# Mutating a minibinder against a cyclophilin-like domain

The binder covered an exposed strand, neighbouring acidic and hydrophobic side chains, and a phenylalanine-bearing patch on a Streptococcus cyclophilin-like domain-containing protein. Nothing here was measured; every structure and outcome was computed.

Target sequence: MRSITVTIAEGTFELFLENNASAQAFSELLLLELEMVDVNGNEKFYLLADHLPNQERCSCLIKAGDLLLCHTNELTFFYDDSKTCFKYTYLGHVKDSQNFRKAMTGKIVTVIFEEK

Starting binder: RERRRLSMTDEERERSVALRIYLDAKARFGGDPEAAGRVAELKRAARKFFTTEELEEAFRSYFPQ

The predicted pose of the binder on its target:
Amino acid sequence: MRSITVTIAEGTFELFLENNASAQAFSELLLLELEMVDVNGNEKFYLLADHLPNQERCSCLIKAGDLLLCHTNELTFFYDDSKTCFKYTYLGHVKDSQNFRKAMTGKIVTVIFEEK
Amino acid sequence: RERRRLSMTDEERERSVALRIYLDAKARFGGDPEAAGRVAELKRAARKFFTTEELEEAFRSYFPQ
């Protein structure tokens, strides 16, 4: 199982990557430092300049900690459970969702994605 | 590998947030009379950045039939 490190302010989290082409392509962009913006009080969002392969599927239950891709370049990181009509490609998941949610406080959060 | 520090401008952020919030609300509550006022408010916010035609195209792009 492949994972990467996600750092938000003073918190460090392990993101477990999905085994798919989209997650692989995302990992090839690392090291990334993104200023992500809050949407709806349950996700942080960034519009990538890069376009990634995708394999979107119907949104079911999105879980806190899910890193997702909408279309080819809309990166979203959920920190609360959500029901949404958007379709996503799954990139990865942070298991420590309780502390992750706390780290995702605020309108704009700097998120650093790096290989371990 | 070189560190890529990336940010969006304030306008880019506001545009993206307004669009996503509106599209999500329309998809979830577009037929609900009790939500109509809120959906209309979100549409007005998105209309600062998008024409009505662009919003309709965006909705079809995210929620094809």

The 65-residue binder paired its short strand, Arg3 to Leu6, with target Leu31 to Glu35. Its first helix crossed target Val37 and Phe45, while its Tyr62 and Phe63 met target Phe86. Each trial mutated the reference, the best design so far, and was compared with it. Mutations were carried forward only where stated.

## Trial 1: R13V, Y62V

Checked in silico, R13V with Y62V looked like a large downgrade. Binder Arg13 had rested against target Val37 and Ile108, and binder Tyr62 against target Cys70, His71, Glu74 and Phe86. The mutant could not be placed reliably, leaving each valine's effect unresolved.

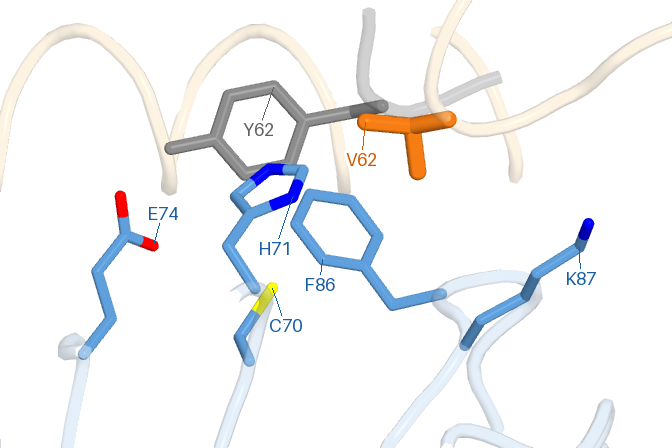
Y62V, with the old side chain gray, the new one orange, and target Cys70, His71, Glu74, Phe86 and Lys87 blue. The close-ups each come from a single predicted structure, whose polar contacts are dashed; some don't hold up in repeat predictions, and the text doesn't count them.

## Trial 2: E2R

With E2R, predicted binding held steady versus the reference. Both side chains only grazed target Leu31, so this loop position probably lay too far out for a charge reversal to matter.

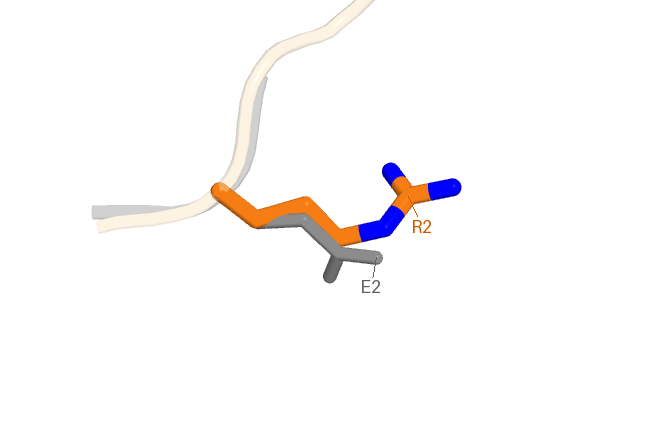
E2R, with no target residue near enough to draw.

## Trial 3: R3Q, R5E

The R3Q, R5E mutant was classed as affinity-reducing in prediction. Both arginines had formed salt bridges with target Glu33. Binder Gln3 made no lasting contact, and binder Glu5 sat near target Asp50, suggesting repulsion. The binder shifted, and its Arg4 lost backbone pairing.

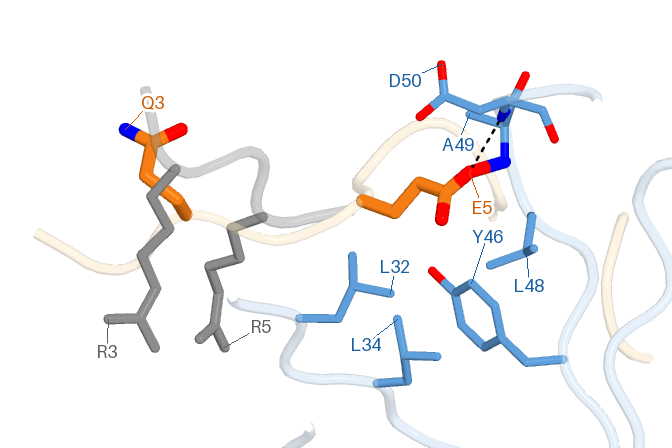
R5E and R3Q near target Leu32, Tyr46 and Asp50, with the old binder overlaid on the new pose.

## Trial 4: R1F, L6K, R28Y

Modelling R1F, L6K and R28Y indicated a severe downgrade, with no dependable placement. Binder Arg1 and Arg28 had hardly engaged, whereas its Leu6 had nestled against target Leu34 and Tyr46. Charge in that hydrophobic spot was a plausible cause, though not isolated.

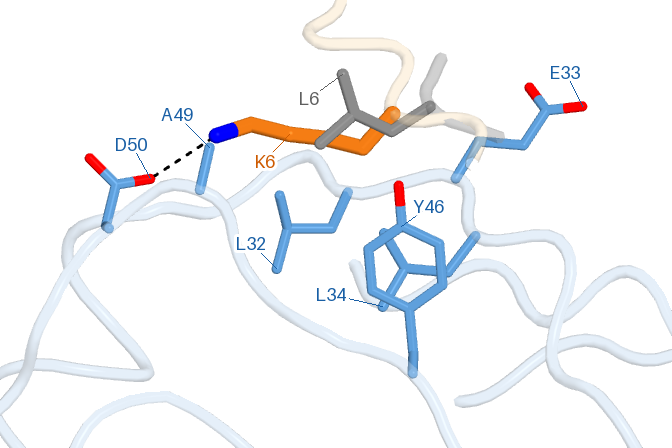
L6K beside target Leu32, Leu34 and Tyr46.

## Trial 5: R13K, R28Q, Y62K

With R13K, R28Q and Y62K, predicted binding deteriorated. Binder Lys13 lost arginine's packing against target Val37 and Ile108, and binder Gln28 stayed peripheral. Binder Lys62 kept only target Phe86 of tyrosine's partners, adding backbone pairing with target Lys87. The binder moved and its Leu6 came unpaired, possibly explaining the loss.

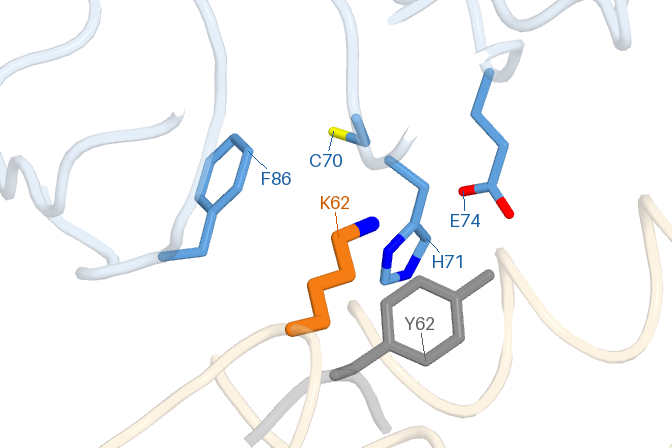
Y62K beside target Cys70, His71, Glu74 and Phe86.

## Trial 6: R1N, R4I, Y62R

The R1N, R4I, Y62R mutant was predicted to be strongly affinity-reducing. Isoleucine could not reproduce binder Arg4's salt bridge to target Asp50, but without a trustworthy model of the complex, no single mutation could be blamed.

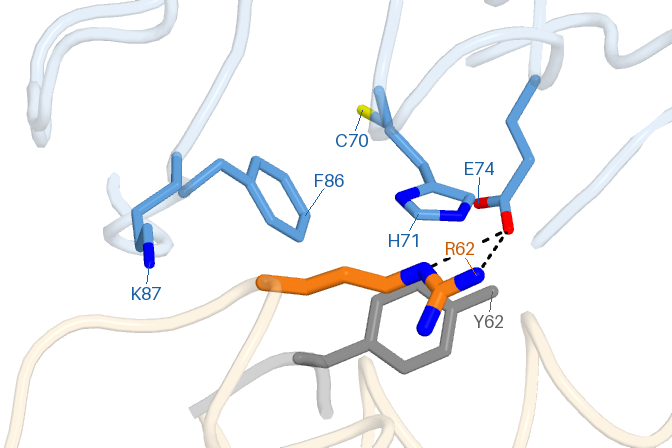
Y62R beside target His71, Glu74, Phe86 and Lys87.

## Trial 7: R28G, F63Y

Checked computationally, R28G with F63Y looked like a downgrade. Binder Tyr63 kept phenylalanine's contacts with target Cys85 and Phe86 and added Thr84, but binder Leu23 and Asp24 left target Phe86. Binder Gly28 lost only glancing contacts, although glycine's flexibility may have loosened the helix.

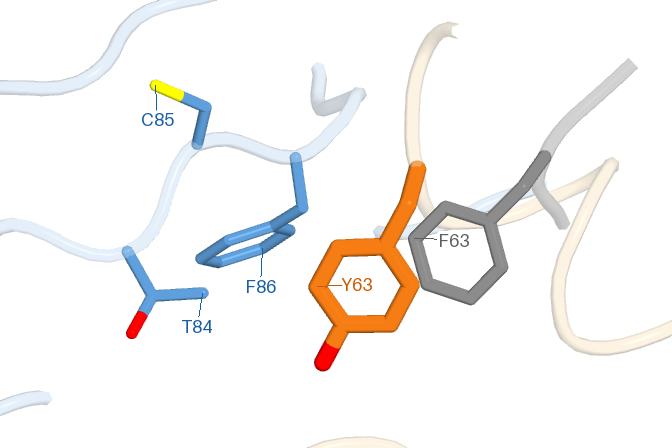
F63Y beside target Thr84, Cys85 and Phe86.

## Trial 8: R28Q, S61Q, Y62E

With R28Q, S61Q and Y62E, computed binding fell below the reference. The binder docked differently: its residues 61 and 62, formerly against target His71, disengaged, while its Gln28 reached target Glu56 and His71. Glutamate may have been unwelcome near target Glu74, tyrosine's former hydrogen-bond partner.

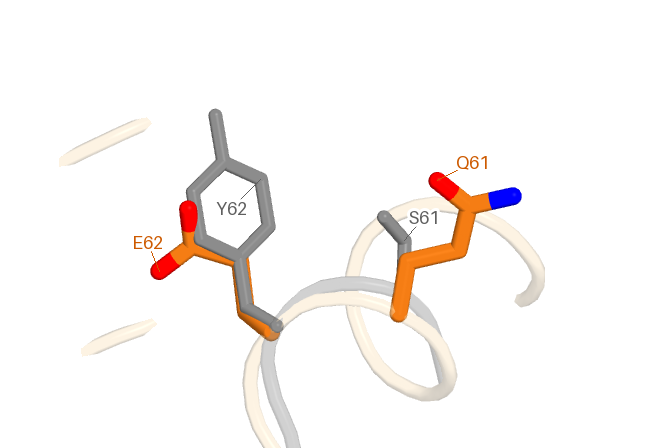
Y62E and S61Q, with the old binder overlaid on the new pose and no target residue near enough to draw.

## Trial 9: R3L, L6I

The R3L, L6I mutant was modelled as sharply affinity-reducing. Binder Leu3 still touched target Leu31 but lacked the salt bridge to target Glu33. Binder Ile6 lost leucine's backbone pairing and lay against target Leu32 and Ala49. Lost charge, altered branching or both may have disturbed the strand.

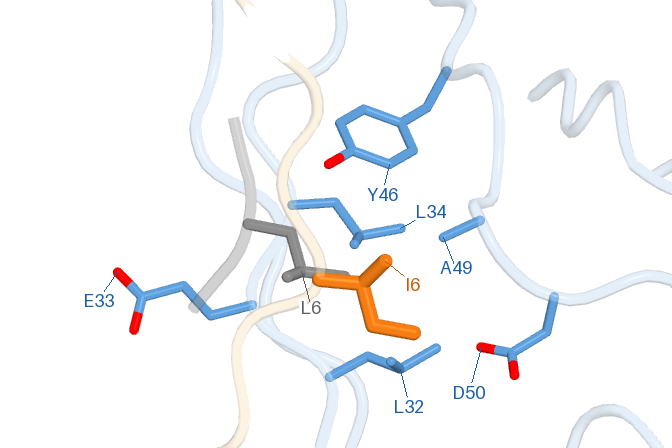
L6I beside target Leu32, Leu34, Tyr46 and Ala49.

## Trial 10: L6Q

In silico, L6Q looked like a downgrade. Glutamine retained contact with target Leu34 and Tyr46 and added hydrogen bonds to target Ala49 and Asp50, but lost backbone pairing with target Glu35. The extra polar bonds apparently did not make up for leucine's hydrophobic fit.

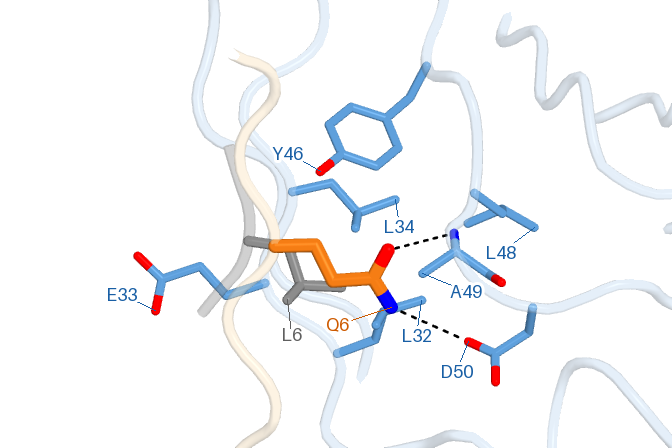
L6Q beside target Leu34, Tyr46, Ala49 and Asp50.

## Trial 11: R13K

With R13K, predicted binding improved, and this design became the reference. Lysine preserved the packing against target Val37 and Ile108 and added a salt bridge to target Glu35, probably because its shorter side chain positioned the charge better. Trial 5 had concealed this benefit among other mutations.

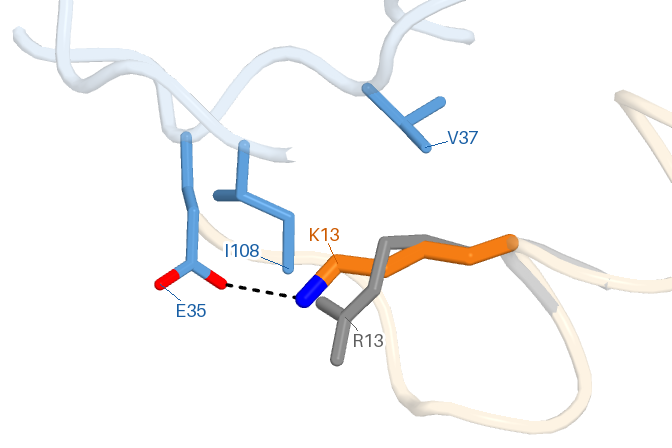
R13K beside target Glu35, Val37 and Ile108.

## Trial 12: D24T, S61R

The D24T, S61R mutant was predicted to be strongly affinity-reducing. Binder residue 24 switched its hydrogen bond from target Thr84 to Asn40, and binder residue 61 lost its backbone bond to target His71. Binder Lys13 also lost packing and binder Arg20 its salt bridge to target Glu74, suggesting a poorly seated first helix.

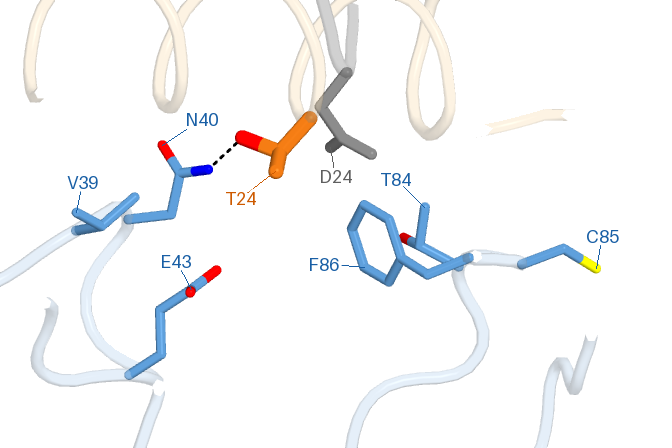
D24T beside target Asn40, Thr84 and Phe86.

## Trial 13: S16Q, I21E, S61R

Checked in silico, S16Q, I21E and S61R looked like an upgrade, and all three entered the reference. Binder Gln16 stayed on target Phe45. Binder Glu21 hydrogen-bonded to the backbone of target Asn40, a residue isoleucine had only brushed, and binder Arg61 leaned against target His71. Credit could not be divided, but S61R was evidently tolerable in this company.

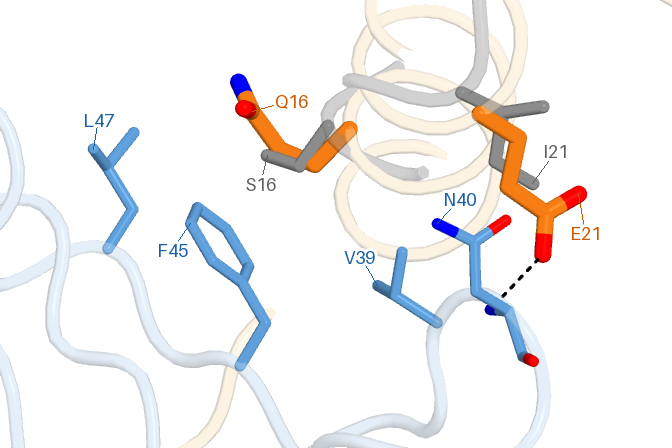
I21E and S16Q beside target Val39, Asn40 and Phe45.

## Trial 14: F59Y, Y62K

With F59Y and Y62K, computed binding improved, and both joined the reference. Binder residue 59 made no stable target contact either way. Binder Lys62 gave up tyrosine's contacts with target Cys70, His71 and Glu74, kept Phe86, and paired backbones with target Lys87, to which binder Arg60 also bonded. These bonds may have outweighed the lost ring, though neither mutation was tested alone.

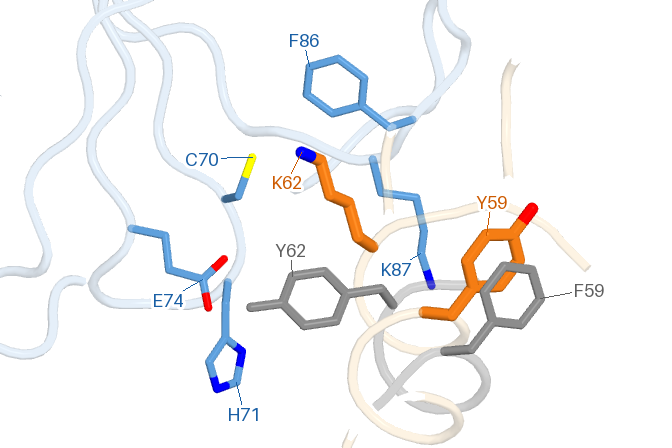
Y62K and F59Y with target His71, Glu74, Phe86 and Lys87.

## Trial 15: R5D, K62I

The R5D, K62I mutant was classed as severely affinity-reducing in prediction. Binder Ile62 kept lysine's contacts. Binder Asp5 lost the salt bridge to target Glu33 and took over contacts typical of binder Leu6, which came unpaired. This suggested a slipped strand register, without proving R5D responsible.

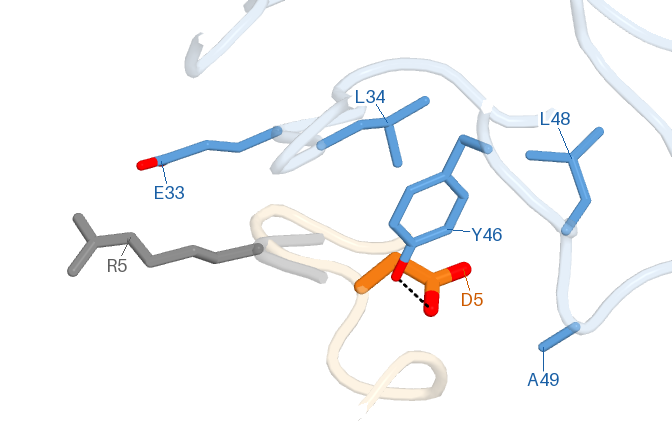
R5D near target Glu33, Leu34 and Tyr46, with the old binder overlaid on the new pose.

## Trial 16: R20P

Modelled alone, R20P looked like a large downgrade. Proline touched target Val39 and Phe45 but lost arginine's salt bridge to target Glu74, and contacts along the binder strand rearranged. Lacking an amide hydrogen, proline probably also distorted the helix.

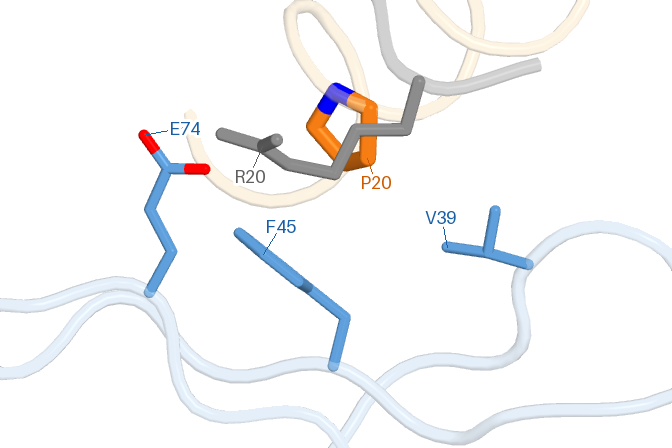
R20P beside target Val39, Phe45 and Glu74.

## Trial 17: R20W, R61Y

With R20W and R61Y, predicted binding deteriorated. Binder Trp20 spread across target Val39, Phe45, Cys70 and their neighbours, and binder Tyr61 hydrogen-bonded to target Glu56. Both arginines had formed salt bridges with target Glu74, and broader packing apparently could not replace that charge pairing.

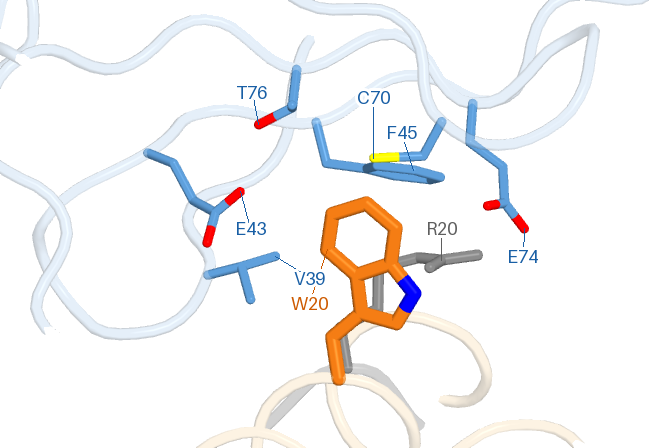
R20W beside target Val39, Glu43, Phe45 and Glu74.

## Trial 18: A27Y, F63V

The A27Y, F63V mutant was predicted to be affinity-neutral and was not kept. Binder Tyr27 covered target Thr84, Cys85 and Phe86, a patch alanine had scarcely reached, while binder Val63 gave up phenylalanine's packing there. Gain and loss may have cancelled.

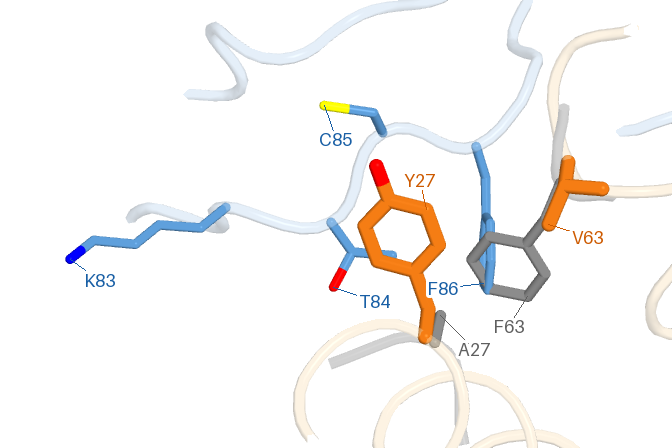
F63V and A27Y beside target Thr84, Cys85 and Phe86.

## The resulting design

The best design came from trial 14 and carried R13K, S16Q, I21E, F59Y, S61R and Y62K. It was predicted to be far better than the start, with a confidently modelled interface.

Final binder: RERRRLSMTDEEKERQVALREYLDAKARFGGDPEAAGRVAELKRAARKFFTTEELEEAYRRKFPQ

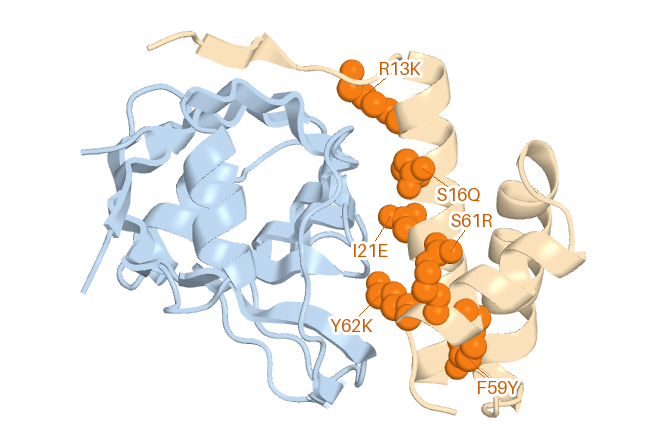
The whole final complex, with the target pale blue, the binder pale orange and side chains differing from the start as orange spheres.

## What this target wants from a binder

The predictions favored a binder strand paired in register with target Leu31 to Glu35. Arginines at binder positions 3 to 5 complemented target Glu33 and Asp50, and leucine at binder position 6 fitted target Leu34 and Tyr46.

Along the first helix, they favored long, positive side chains that both packed and paired charges: binder Lys13 at target Val37 and Glu35, and binder Arg20 at target Phe45 and Glu74. Binder Gln16, Glu21 and Arg61 were supported only as a group. Near the binder's C-terminus, the preferred arrangement combined backbone bonds to target Lys87 with packing of binder Lys62 and Phe63 against target Phe86; position 62 did not need a ring.

The predictions argued against acidic replacements in the binder strand, polar residues at position 6, proline at position 20, and trading the salt bridges to target Glu74 for aromatic bulk. Added side-chain contacts did not rescue designs whose strand pairing had broken.